# Designing a minibinder against a bacterial TNase-like domain-containing protein

Target sequence: MNGNVEELVNEFKNHGKNTPCLSVQLDNAVARLVDVYDGDTITVVLKVFGGYYKFPVRLFGIDTCEIKSKSPWNHEMAIKARDTLVKLATNDSDLEKNVVLVRLTTTGTDKYGRLLCKVTNLDGTCDFSQKLLDLRLAYNYTGNKKLDDLQQRQLLEKN

Starting binder sequence: SIIVTIDHAMARQDIERQTGEKVSPDIPPDALAERHMEVHKDEEVTLLEQSKVNGIDTFVFRTKQ

Modelled complex:
């Protein structure tokens, strides 16, 4: 018993708090889209060294209305943004039954540990952030103070 | 492509998982990197850098898949 524990302790003794985090940087990498929470937040699966792992991803450069907004207008816009993002990725909205592929390029990570990515279709002809901006379902956002419901509506309803 | 940063212990553990063979903690770093690239040759893994992060020996690998 003690010999096995001693070997385990020795294995980790030099890998303390300063151990590097496992990290990935993506350069037009292929991933499977497995969930779309809202118009700017998705979950993908990446293959790394023979293993498959989920990664939370935030779409770079935009913000969308909140799914949980108590404003009916903002809630409806959030739903539209989410549903549109799904349609940009696939005509069949069943992400569980169909393998839907996207391409990702990381631009960083956010304070919640999500990958911050430019996300496109496989051939790169559709940038999902730019498409949502063009459809007025998202607005430009680079991490400054978040807009409240009214400010979001003023940007999206008219512009 | 994907760029992955792992320490030497992670690389040894991954090789052991893939091959079922134990890897000596004393394996030279260049040999460890070569072995890691060999077991993942289907992902076209290349070594970009050997470095230290907070005093811990690391590899930076690139995969095309």
């Amino acid at each position: 018993m003690n010999g096995n524990v001693e070997e385990l302790v020795n294995e980790f003794k030099n890998h303390g708090k300063n151990t590097p985090c496992l990290s990935v940087q993506l350069d037009n990498a292929v991933a499977r889209l497995v969930d779309v929470y809202d118009g700017d937040t998705i979950t993908v699966v990446l293959k790394v060294f023979g293993g498959y792992y989920k990664f939370p991803v935030r779409l770079f450069g935009i913000d969308t209305c909140e799914i949980k907004s108590k404003s009916p207008w903002n809630h409806e816009m959030a739903i539209k943004a989410r549903d549109t993002l799904v349609k940009l990725a696939t005509n069949d909205s069943d992400l569980e039954k169909n393998v839907v592929l996207v391409r990702l390029t990381t631009t960083g990570t956010d304070k919640y540990g999500r990958l911050l990515c430019k996300v496109t279709n496989l051939d790169g002809t559709c940038d999902f952030s730019q498409k949502l901006l063009d459809l007025r379902l998202a607005y430009n956002y680079t991490g400054n103070k978040k807009l409240d419901d009214l400010q979001q509506r003023q940007l999206l309803e008219k512009n | 492509s994907i760029i992955v940063t792992i320490d030497h212990a992670m690389a040894r553990q991954d090789i052991e998982r893939q091959t079922g063979e134990k890897v000596s903690p004393d394996i030279p770093p260049d040999a460890l990197a070569e072995r890691h690239m060999e077991v993942h040759k289907d992902e076209e893994v290349t070594l970009l850098e050997q470095s230290k992060v907070n005093g811990i020996d690391t590899f930076v690998f690139r995969t095309k898949q």

All structures and binding effects here were computed, so experiments might show something different.

## The paired strand and its surroundings

The first mutation, I3T, replaced a binder residue whose backbone hydrogen-bonded to that of target Q25. In this variant, predicted recognition of the target was essentially intact. Threonine kept the bond, which needed no particular side chain. The starting design remained the current lead.

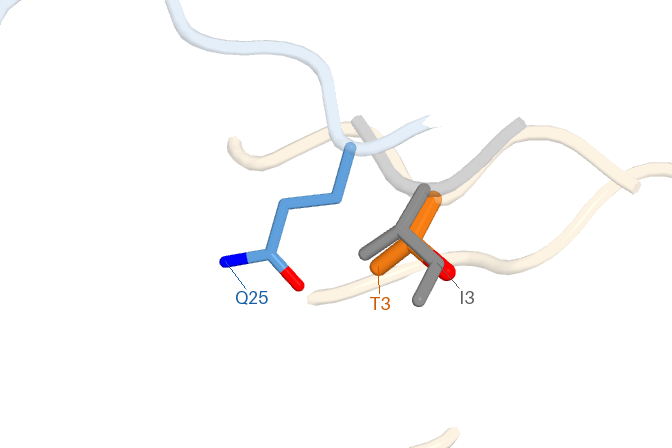
I3T beside target Q25, with the old side chain gray, the new one orange and the target blue. Only one of the repeated predictions is pictured each time, with dashes for its possible hydrogen bonds; a bond that most other predictions lack is treated as absent in the text.

I2M+H36L altered binder I2, which lay against target V24, L26 and A29, and the second helix's H36, which touched target F49. With both mutations, binding would probably be compromised. No reliable complex emerged, and neither mutation could be blamed individually.

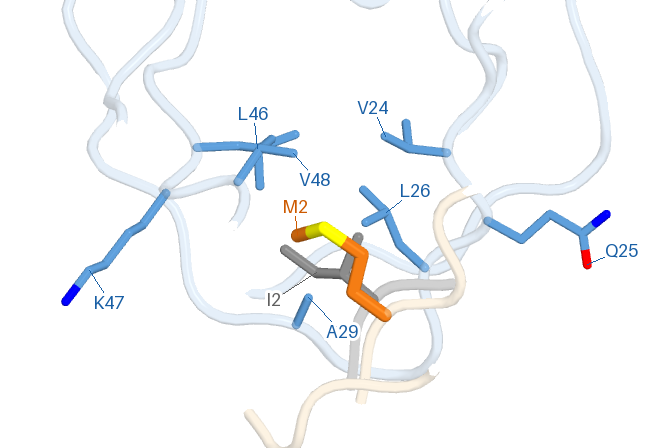
I2M near target V24, L26 and A29.

Binder I2, with the same hydrophobic contacts, was next changed alone: I2P. The predicted outcome for binding was a decline. The binder's placement became uncertain, perhaps because proline restricts the backbone and disrupts strand pairing.

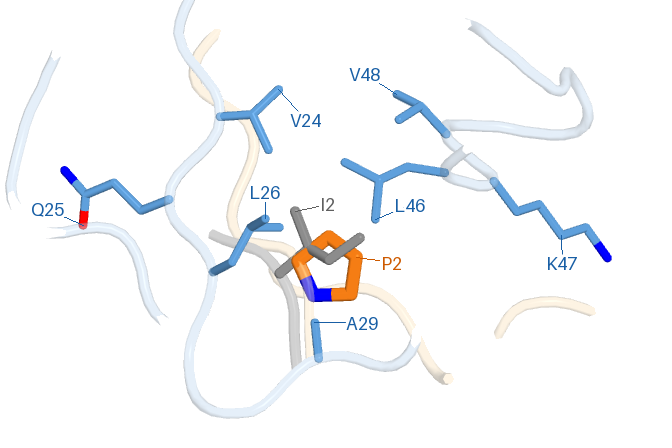
I2P near target V24, L26 and A29.

Introduced at that same position, I2E gave a reduced predicted affinity. Again no dependable pose was found. Burying a charged glutamate among the target's nonpolar side chains was probably costly.

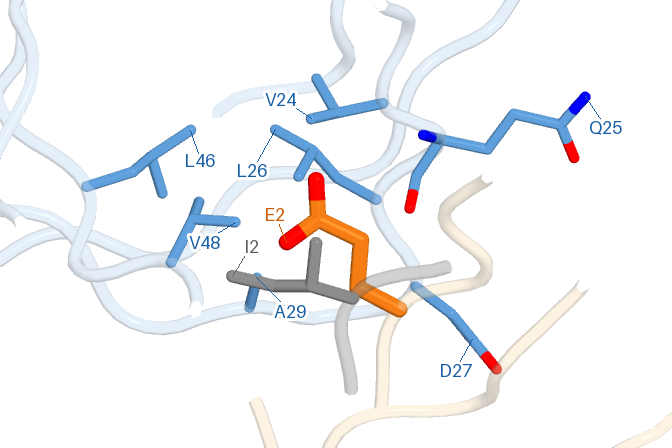
I2E, overlaid on the earlier design's pose, near target V24, L26 and A29.

I56F enlarged a residue in the binder's third strand that rested on target P20. In this variant, modelled recognition was about the same. The ring reached target H15, N18, T19 and P20, while binder I2 lost target A29. Wider contact with this largely polar loop apparently offered no net benefit, and the mutation was not kept.

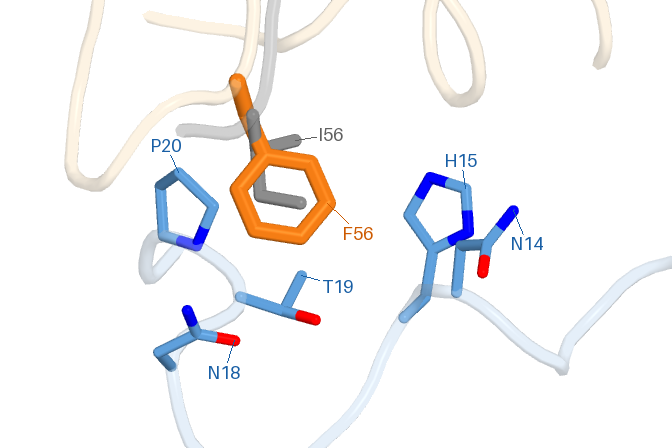
I56F beside target H15, N18, T19 and P20.

Q18Y changed a residue in the binder's first helix that only grazed target F49. With this mutation, binding would probably be little affected. Tyrosine merely brushed target F49 and G50, seemingly too peripheral to help, and binder I6 lost contact with F49. The current lead stood.

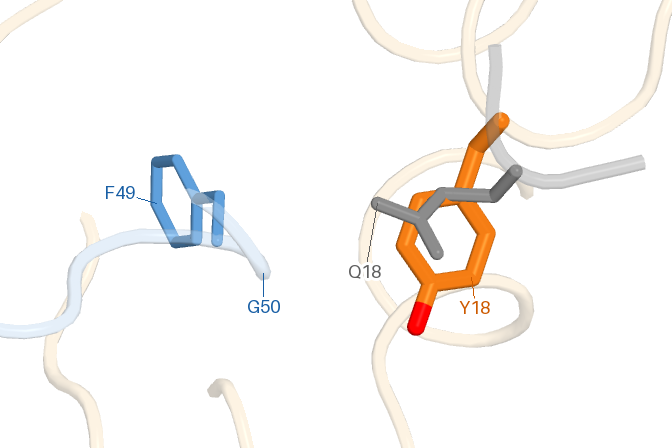
Q18Y near target F49 and G50.

The next change, V4N, replaced a valine in the binder's first strand that nestled against target V48 and F49. The predicted outcome was a decline in binding. The variant could not be placed reliably, plausibly because a polar amide lacked hydrogen-bond partners on this hydrophobic patch.

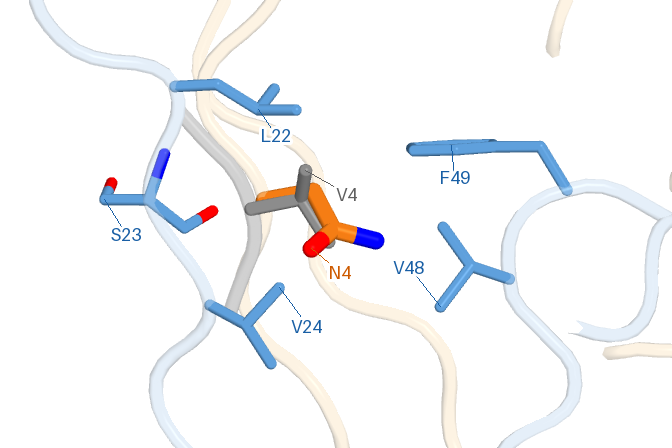
V4N near target V24, V48 and F49.

## The hydrophobic surface around target V48 and F49

D14F replaced an aspartate in the binder's first helix that scarcely reached target F49. It gave a greatly improved predicted affinity and became the current lead. The new ring settled against target F49, and binder V4 gained target V24, although binder I56 left target P20. Exchanging a charge for an aromatic ring probably buried the target's phenylalanine more effectively.

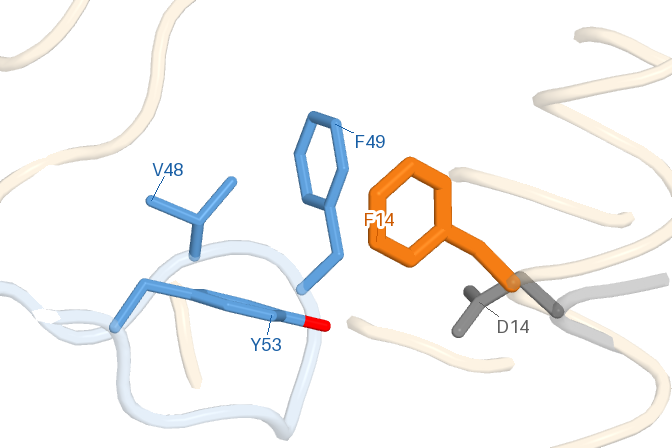
D14F beside target V48, F49 and Y53.

I2M was then made alone in the current lead, where I2 still touched target V24, L26 and A29. In this variant, predicted recognition was better, and it became the current lead. Methionine kept target V24 and L26 and traded A29 for V48, while binder Q65 gained a hydrogen bond to the target V30 backbone. A longer, flexible nonpolar chain may have fitted better. This cast suspicion on H36L in the earlier pair, although that variant had lacked F14.

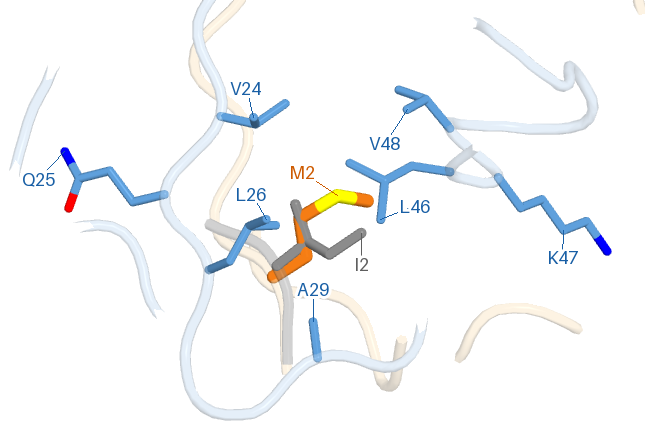
I2M among target V24, L26, A29 and V48.

F14V+H36L removed two binder rings: F14, by now touching target F49 and Y53, and H36, touching F49. With both mutations, binding would probably be severely compromised. Both replacements still met target F49, but position 14 lost Y53. Binder I6 shifted from target F49 to L22, and binder D42 and E43 lost target K47. The aliphatic side chains may have enclosed F49 less well, though their effects could not be separated.

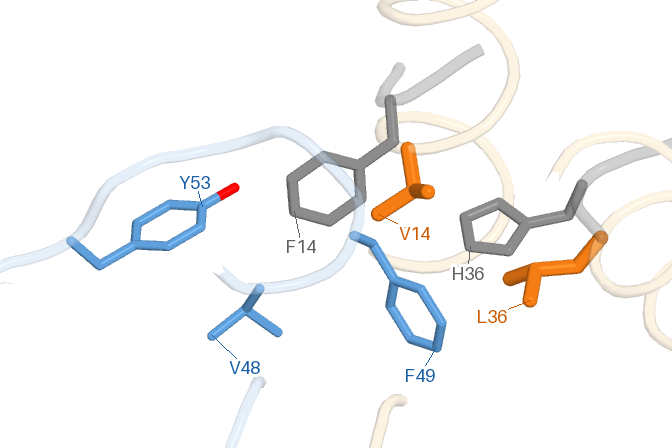
F14V+H36L near target V48, F49 and Y53.

Binder H36, beside target F49, was then changed alone: H36Y. The predicted outcome for binding was a steep decline. No trustworthy complex was obtained. Together with the H36L variants, this suggested that histidine's particular size and polarity suited the site.

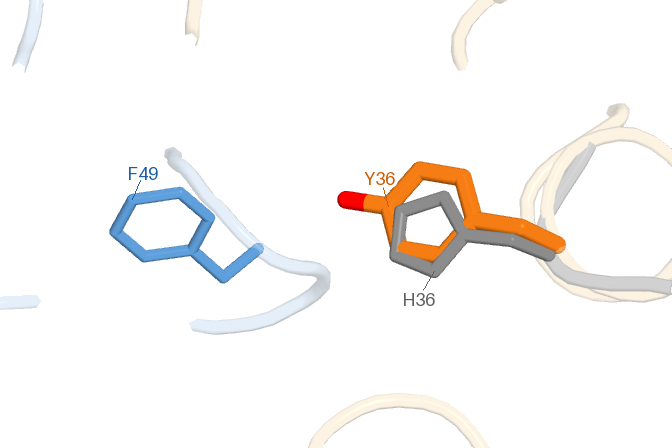
H36Y beside target F49.

M10W enlarged a residue in the binder's first helix that leaned on target L22. It gave a weaker predicted affinity. Tryptophan still met L22, and binder V53 gained contact with target P20, so the contacts did not explain the loss.

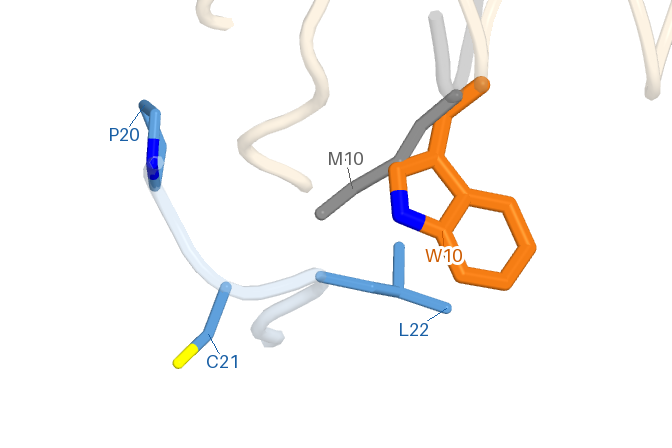
M10W near target P20, C21 and L22.

E43L replaced a glutamate in the binder's second helix that touched target K47 and F49 and hydrogen-bonded to the backbone of F49 and G50. In this variant, modelled recognition was poorer. Leucine retained only the packing against F49, and the salt bridge from binder D42 to target K47 disappeared amid other contact shifts. The carboxylate had probably anchored the target loop through bonds that leucine could not form.

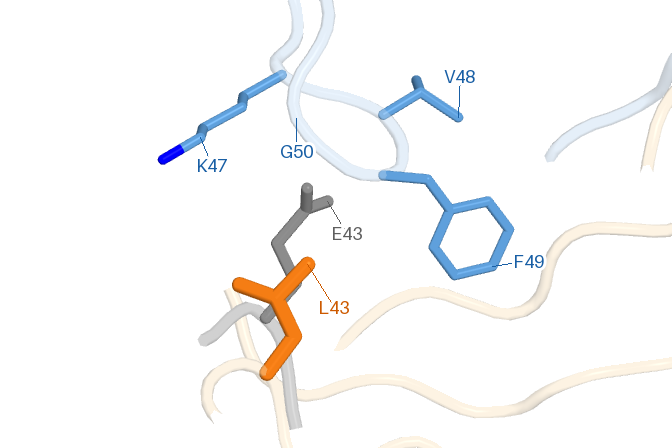
E43L beside target K47, F49 and G50.

F14L exchanged the binder ring touching target F49 and Y53 for a smaller hydrophobic group. With this mutation, binding would probably be weakened. Leucine reached F49 but not Y53, and binder M10 lost target L22. Like valine, it seemed too small to span both aromatic residues.

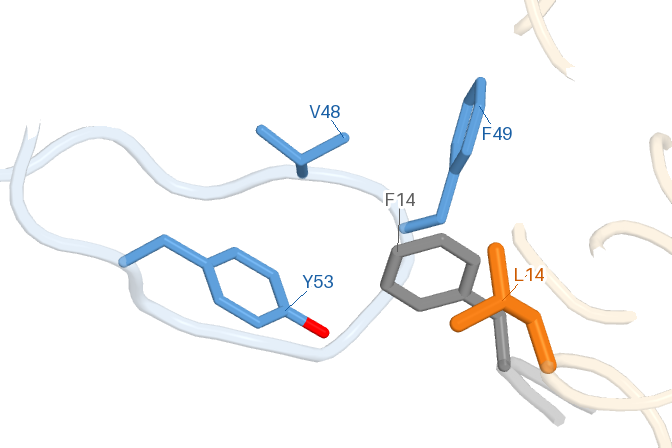
F14L near target V48, F49 and Y53.

The next change was V4T+V45L. Binder V4 had touched target V24, V48 and F49, and V45, in a binder loop, had touched F49. The predicted outcome was a decline in binding. Both replacements contacted only F49, which binder T63 no longer reached. Threonine's hydroxyl may have suited the hydrophobic patch poorly, but V45L could also have contributed.

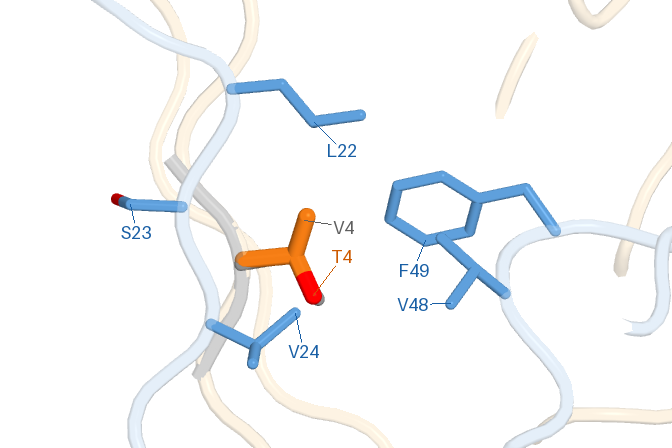
V4T near target V24, V48 and F49.

V4W+F14Y enlarged binder V4, on that same patch, and binder F14, against target F49 and Y53. Together they gave a far weaker predicted affinity. The binding arrangement became uncertain. Tryptophan may have crowded the paired strands, although harm from tyrosine's hydroxyl could not be excluded.

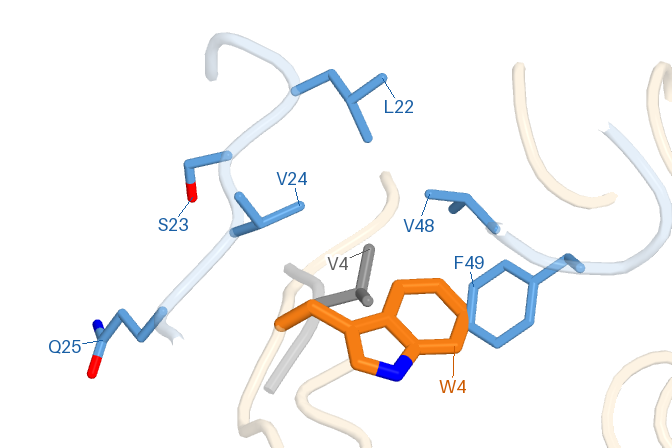
V4W, overlaid on the earlier design's pose, near target V24, V48 and F49.

## The chain ends and the rim around target G50

H40F+Q65N changed binder H40, which met target F49 from the second helix, and terminal Q65, which touched target L46 and hydrogen-bonded to the V30 backbone. In this variant, predicted recognition was better, and it became the current lead. F40 covered target F49 and G50, while N65 kept the hydrogen bond and lay against target A29 and V30 instead of L46. Fuller burial of the loop, a closer terminal fit, or both could have been responsible.

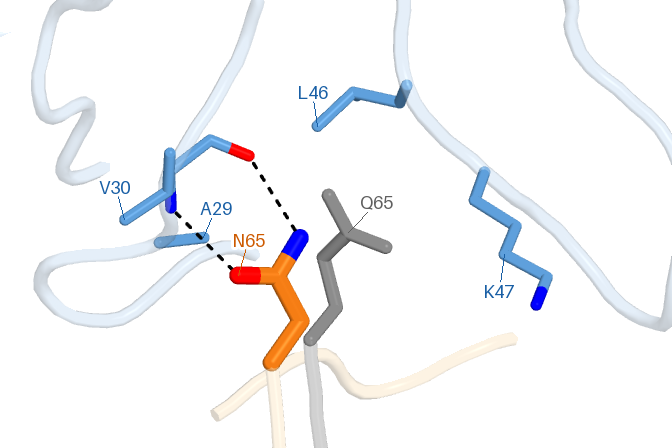
Q65N near target A29, V30 and L46.

S1D+I6A altered binder S1, whose backbone paired with target D27, and binder I6, which touched target F49. With both mutations, binding would probably be compromised. The pairing survived, but alanine made no lasting contact. Binder R17 gained target G51, whereas binder M2 lost target V24 and binder E43 lost part of its hold on the target loop. Reduced packing or repulsion between binder D1 and target D27 might have explained the result.

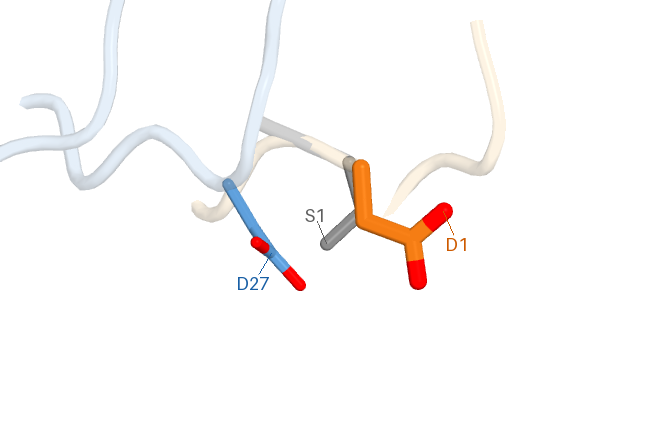
S1D beside target D27.

Another change, Q18K+E43L, replaced binder Q18, which skimmed target G50, and binder E43, which engaged target K47, F49 and G50. The predicted outcome for binding was a large decline. Lysine found no stable partner, leucine lost the hydrogen bonds and K47 contact, and binder I6 left target F49. E43L probably contributed, given its earlier effect alone, but the share due to Q18K remained unknown.

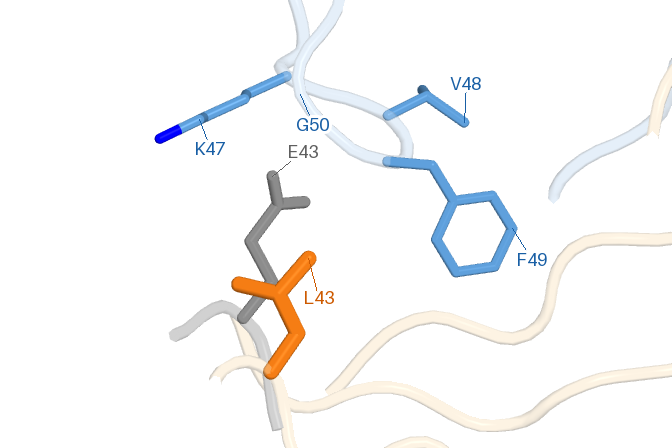
E43L near target K47, V48, F49 and G50.

## The interface as a whole

The best design carried I2M+D14F+H40F+Q65N. Its complex was modelled with confidence, and it was predicted to bind far better than the starting binder.

Final binder sequence: SMIVTIDHAMARQFIERQTGEKVSPDIPPDALAERHMEVFKDEEVTLLEQSKVNGIDTFVFRTKN

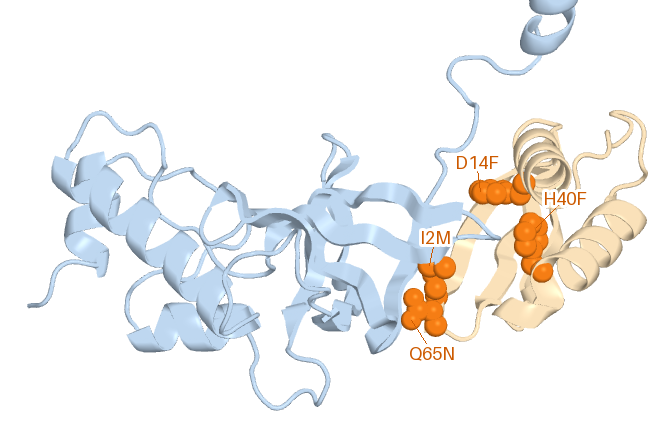
The final complex, with the target pale blue, the binder pale orange and the mutated side chains as orange spheres.

The predictions favored a binder that paired a strand with the target and surrounded target F49. Binder positions 1, 3 and 5 supplied backbone hydrogen bonds to target D27, Q25 and S23. Between them, nonpolar side chains fared best: methionine at 2 and valine at 4.

Around target F49, the clearest predicted gain came from phenylalanine at binder position 14, which in the final complex also reached target V48 and Y53. Binder I6, H36, F40, V45, F61 and T63 filled out the enclosure, while E43 bonded to the target loop's backbone and D42 paired with target K47. Binder F40 and N65 were supported only as a pair.

The predictions disfavored proline or glutamate at binder position 2, asparagine at 4, tryptophan at 10, smaller aliphatic residues at 14, tyrosine at 36 and leucine in place of the carboxylate at 43. Aromatic rings at peripheral positions 18 and 56 added little, suggesting that hydrophobic bulk helped only where it fitted closely and spared the polar anchors.